Designing a minibinder against Sjogrens syndrome scleroderma autoantigen 1 from the TACK group

Target sequence: MAEVKKMAEALKAGATMLAEPCPNCSSPLFRFKSGEVRCVSCEAVAKAAGEGELDELGSALQSLERKATRLLSEASKRLEASGSDVDATLALAERCLSILEKVRSIRRVPSKGAQ

Starting binder: SISMRMVRMTIPVHQELASRLGLELEIEGYDEKTEILRFVVRRGGRPLVRDAVRIPTEIKRFTDIILRAGDREAALNN

Modelled complex:
Amino acid sequence: MAEVKKMAEALKAGATMLAEPCPNCSSPLFRFKSGEVRCVSCEAVAKAAGEGELDELGSALQSLERKATRLLSEASKRLEASGSDVDATLALAERCLSILEKVRSIRRVPSKGAQ
Amino acid sequence: SISMRMVRMTIPVHQELASRLGLELEIEGYDEKTEILRFVVRRGGRPLVRDAVRIPTEIKRFTDIILRAGDREAALNN
């Protein structure tokens, strides 16, 4: 597989294979000498599929991230208010956090100041 | 589970690494309970290193053992 060859090249070049799996594909993450952590497998698949599908996926992920962030903020406010259904509110918050974690993991190339 | 998934990718990647160094990586076994992977690094069928590593905890040590074996063989072939 092309991804296995690229992973082996990364190891030979001094990258470290991490114990952390990629949340998107469960392949091992790699930390490069620059300190950057990337999923080599996802990059190989994206390159083979071309760039057009990444633009559409990127837009969908951005939209989902915005909506999940809004819902998480609303849930946090509800937890501060008396009389809310705590169990349902915590469940919503947990689902929002799971979505945000997955979105961030799919994007794996962090930008400066991402918050 | 997640340990097995990590092992499934770790093995072929390190076999490819060994191959690029002119070596053969043979897996003798993996024990899911202890997470210990037993292996032999060979050159031309001749065993160079037999060792065991805990995966995924000691993936870096696994890589280093293979790289170090490759460095020794490159020096001998020059």

All structures and binding effects here are computed rather than measured, and could be mistaken.

In the binder's first helix, T10 grazes target M17, while E24, on a strand, has no steady target contact. Should T10I and E24T go into the affinity-maturation round?

Result: Optional; predicted binding seems unaffected, and the starting binder remains the running best. I10 packs against target M17 and T24 stays clear. The closer nonpolar contact brings no evident gain.

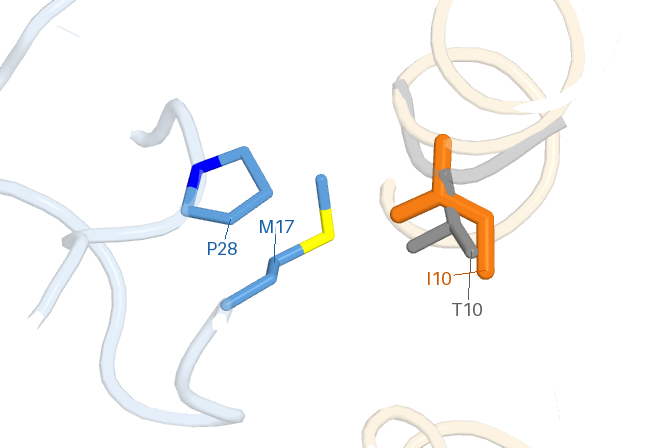
T10I near target M17 and P28, with the old side chain gray, the new one orange and target residues blue. Dashes in these pictures mark polar contacts in a single prediction; only those that persist from model to model count as bonds in the text.

Binder E16 lies against target V4, K5 and A8, L21 meets target K12, and L67 brushes target L11 and K12. Is binding impaired by E16A, L21D and L67I?

Result: Yes, predicted binding is severely impaired, and the variant is dropped. No reliable complex emerges. Shortening E16 and charging position 21 could each remove useful packing, but their effects cannot be separated.

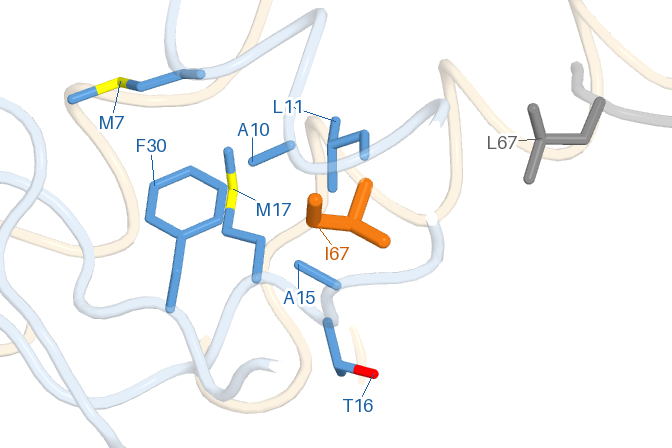
L67I overlaid on the earlier pose, with target M7, L11, T16 and M17 among the residues shown.

Binder M9 rests on target M7 and P28, and E16 on target V4, K5 and A8. Is the M9L, E16N variant a stronger binder?

Result: No, it is predicted to be far weaker and is discarded. Its placement is uncertain. Leucine may lack methionine's reach, or asparagine may lose an attraction to target K5.

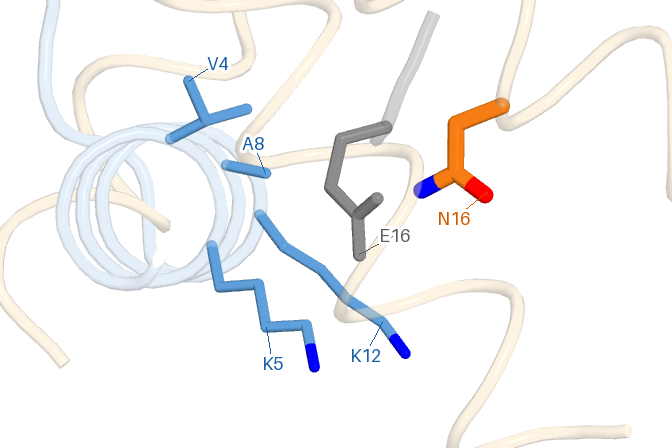
E16N overlaid on the earlier pose beside target V4, K5, A8 and K12.

Binder L17 covers target L11 and K12, R20 forms a salt bridge with target E9, and P56 touches target A19. Do L17N, R20L and P56G sacrifice binding strength?

Result: Yes, much of the predicted strength is lost, so the running best stands. The variant finds no dependable pose. A polar asparagine plausibly suits target L11 poorly, and glycine may loosen the second helix.

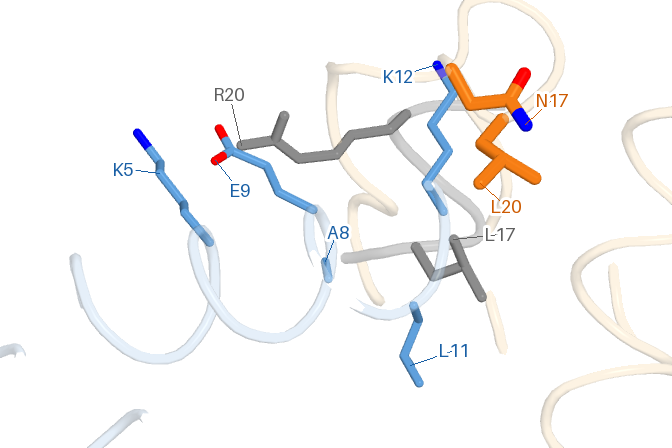
R20L and L17N overlaid on the earlier pose near target A8, E9, L11 and K12.

Binder P12 skims target V4, R20 pairs with target E9, and Y30 has no steady contact. Should P12A, R20L and Y30F go into the affinity-maturation round?

Result: Yes; they seem to boost predicted binding, and this variant becomes the running best. A12 packs on target V4, L20 meets target A8 and E9, and F30 stays away. Binder V13 also gains target A8. Removing a proline may steady the first helix, though no mutation can take sole credit. The salt bridge appears dispensable, and R20L alone probably does not explain the previous failure.

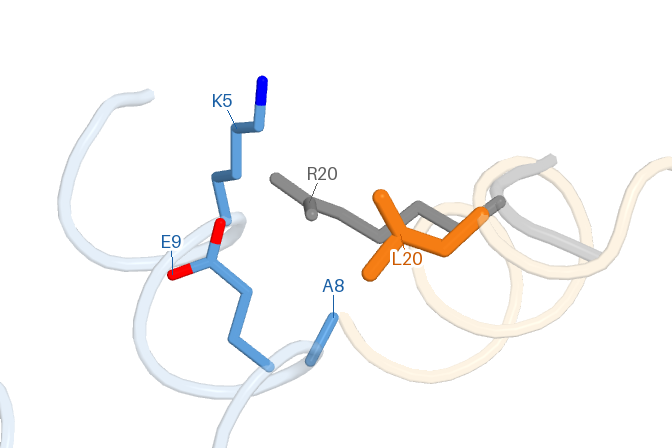
R20L beside target K5, A8 and E9.

Binder M9 now contacts target P28, L17 contacts target L11 and K12, and L20 contacts target A8 and E9. Is binding impaired by M9V, L17M and L20F?

Result: Yes, it is impaired in the prediction, and none is kept. V9 retains target P28, M17 exchanges target K12 for A8, and F20 adds target K12, which binder L21 loses. The reshuffled side chains may fit the target helix less snugly.

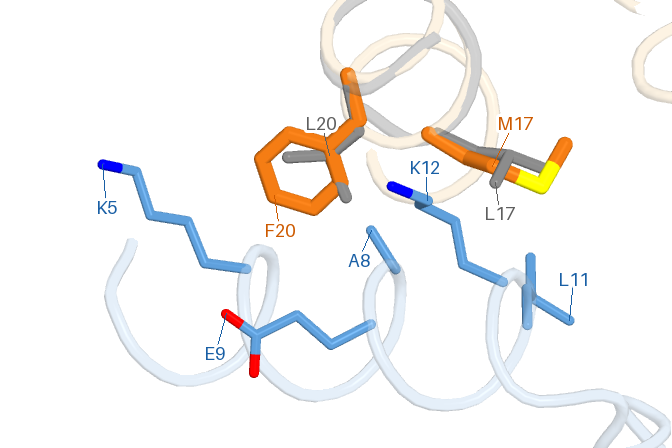
L20F and L17M with target K5, A8, E9, L11 and K12.

Binder L21 leans on target K12, and I59, in the second helix, on target M17. Is the L21F, I59W variant a stronger binder?

Result: No, it is modelled as weaker and is set aside. F21 keeps target K12, while W59 spreads across target M17, L18 and A19. The contacts alone do not explain the decline, although the rings may be awkwardly large.

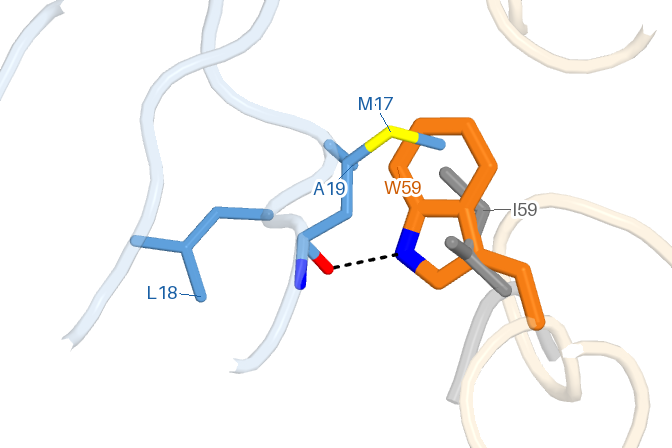
I59W beside target M17, L18 and A19.

Binder E16 touches target V4, K5 and A8, while I59 and K60 meet target M17 and T16, respectively. Do E16R, I59M and K60L sacrifice binding strength?

Result: Yes, predicted strength falls sharply, leaving the running best unchanged. No credible pose is found. Arginine could be repelled by target K5, though the other mutations may contribute.

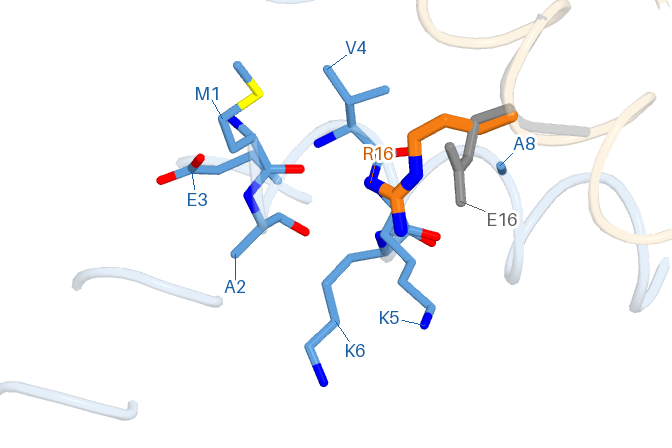
E16R overlaid on the earlier pose near target E3, V4, K5, K6 and A8.

Binder M9 sits on target P28, V13 nestles among target M7, A8, L11 and M17, and H14 meets target L11 and M17. Should M9E, V13R and H14Y go into the affinity-maturation round?

Result: No; they seem to undermine predicted binding badly and are rejected. The binder cannot be placed with confidence. Burying charges against this nonpolar patch is probably costly, and tyrosine may add crowding.

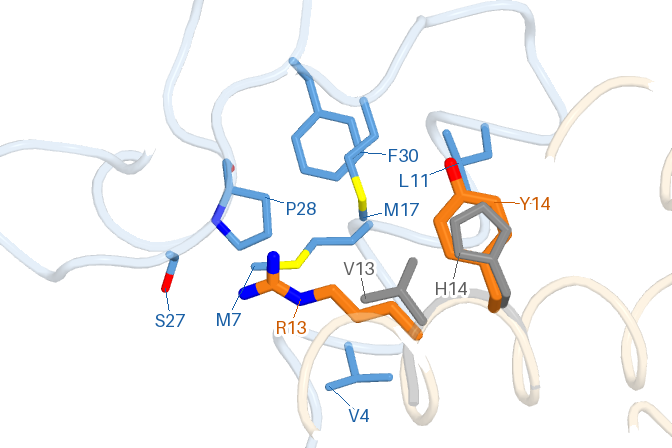
V13R and H14Y overlaid on the earlier pose near target M7, L11, M17 and P28.

Binder L17 packs against target L11 and K12, which L67 only brushes, and K60 contacts target T16. Is binding impaired by L17A, K60S and L67E?

Result: Yes, computed binding is impaired, so the running best holds. A17 reaches only target A8, S60 grazes target T16, and E67 grazes target L11. Binder L21 also loses target K12. The smaller side chains likely leave this surface underpacked.

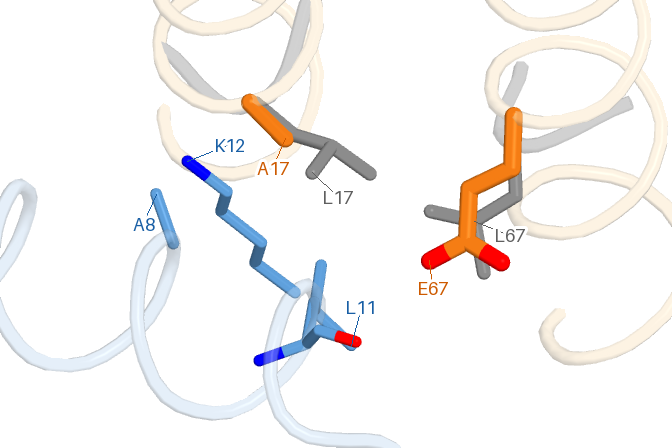
L17A and L67E with target A8, L11 and K12.

Neither binder R54, on a strand, nor A69, in the second helix, steadily touches the target. Is the R54N, A69V variant a stronger binder?

Result: Yes, it is predicted to be stronger and becomes the running best. Neither new residue makes steady contact, but binder I59 gains target A19. An indirect shift of the second helix is possible, though the contacts leave the cause unresolved.

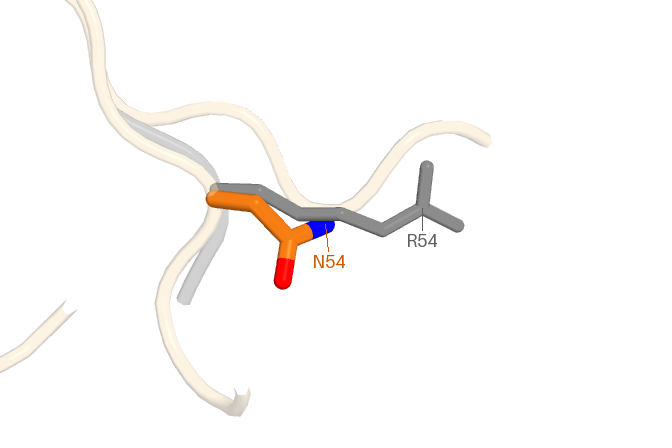
R54N, with no target residue near enough to show.

In the running best, T10 packs on target M17 and K60 on target T16. Do T10Y and K60G sacrifice binding strength?

Result: Yes, the predicted loss is large, and both are discarded. Y10 touches target M17 and P28, while G60 has no steady contact. Binder H14 loses target M17, and I59 loses target A19. Tyrosine may crowd the site, while glycine removes the side chain that reaches target T16.

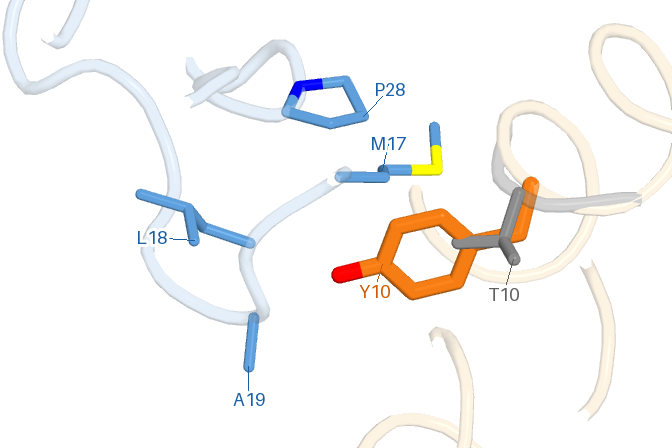
T10Y among target M17, L18, A19 and P28.

Binder I59 contacts target M17 and A19, K60 contacts target T16, and L67 skims target L11 and K12. Should I59W, K60Y and L67Y go into the affinity-maturation round?

Result: No; they seem to weaken predicted binding greatly and are left out. W59 spans target T16 through A19, Y60 makes no steady contact, and Y67 meets target K12. Binder H14 again loses target M17, suggesting that the added bulk disturbs the central packing.

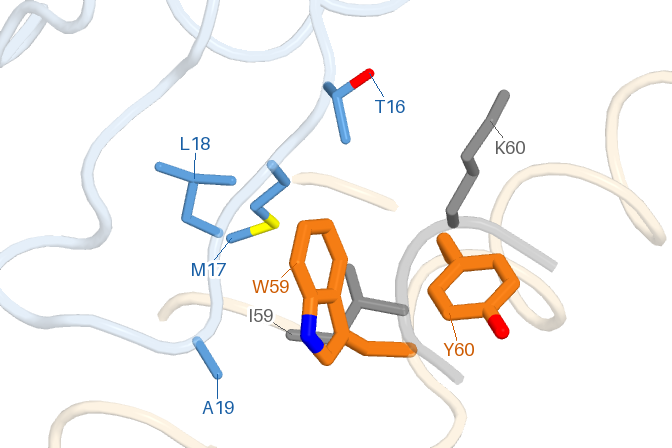
I59W and K60Y beside target T16, M17, L18 and A19.

Binder Q15 and S19 lie in the first helix without steady target contacts. Is binding impaired by Q15K and S19E?

Result: No, it is expected to be preserved, though the running best is not replaced. K15 and E19 also stay off the target, presumably leaving their charges in water.

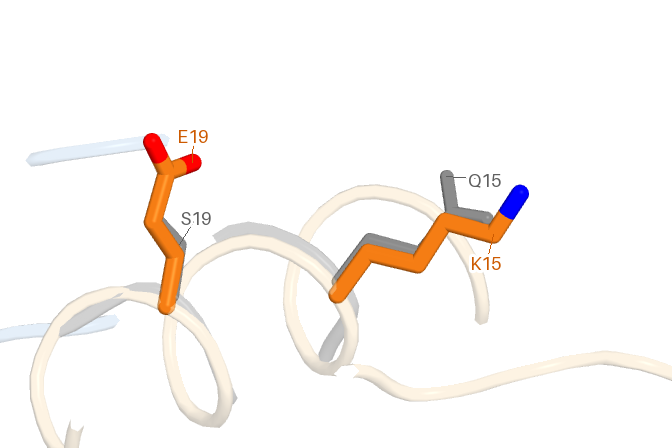
Q15K and S19E, with no target residue within drawing range.

Binder R5 hydrogen-bonds to the backbone of target C25 and packs on target S26, while M6 rests on target P21 and P28. Is the R5K, M6I variant a stronger binder?

Result: No, it is predicted to bind about as well and is not adopted. K5 and I6 keep the same contacts, probably because lysine remains a long hydrogen-bond donor and isoleucine remains nonpolar.

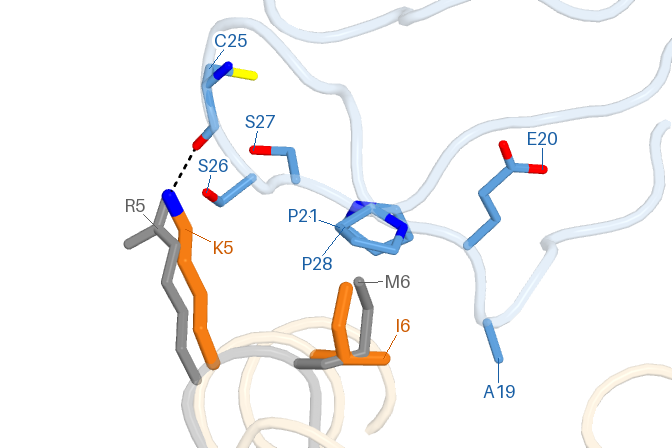
M6I and R5K near target P21, C25, S26 and P28.

Binder E16 lies along target V4, K5 and A8, and L17 along target L11 and K12. Do E16D and L17F sacrifice binding strength?

Result: No, predicted strength is preserved, and the running best stays. D16 retains only target V4, while F17 adds target A8. Target K12 passes from binder L21 to L20. Retaining a negative charge and a large nonpolar side chain may explain the tolerance.

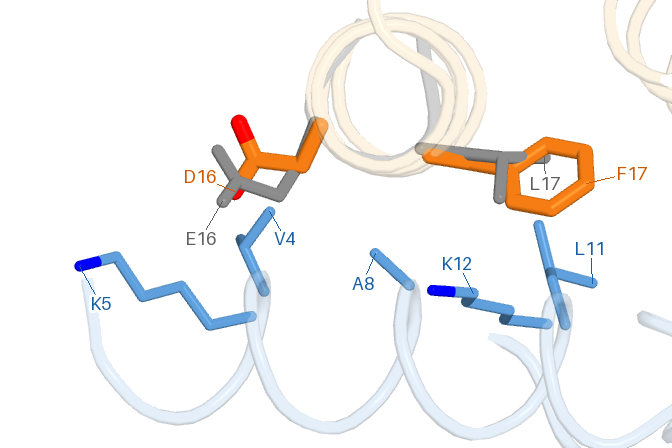
L17F and E16D with target V4, K5, A8, L11 and K12.

The overall best carries P12A, R20L, Y30F, R54N and A69V. It has a confidently modelled interface and is predicted to bind far better than the starting binder.

Final binder: SISMRMVRMTIAVHQELASLLGLELEIEGFDEKTEILRFVVRRGGRPLVRDAVNIPTEIKRFTDIILRVGDREAALNN

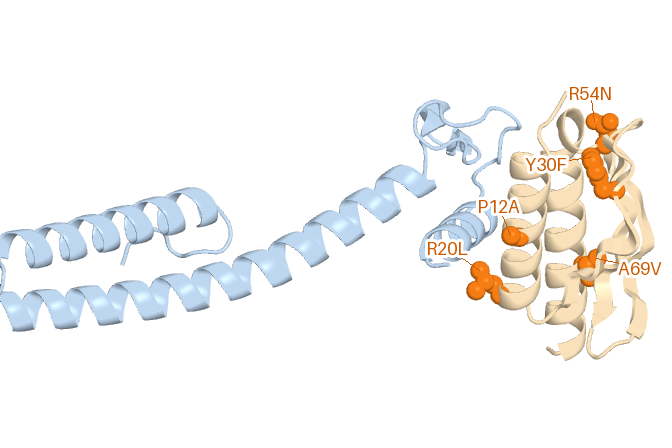
The final complex, with the target pale blue, the binder pale orange and mutated side chains as orange spheres.

The predictions favor a helix laid across the target's nonpolar M7, A8, L11 and M17. Binder V13 and H14 occupy the center, with leucine or phenylalanine at 17 and leucines at 20 and 21 continuing along the target helix. They also favor alanine at 12 and an acidic residue at 16, near target V4 and K5. Facing the target's loop, they accept arginine or lysine at 5, methionine or isoleucine at 6, and threonine or isoleucine at 10, with methionine best kept at 9. In the second helix, I59, K60 and T63 cover target M17, A19, T16 and L11.

The predictions disfavor charges at 9 and 13, small or polar residues at 17, large rings at 10 and 59, and replacing K60. Because every variant combines mutations, these preferences are inferences, and additional contacts do not by themselves mean better predicted binding.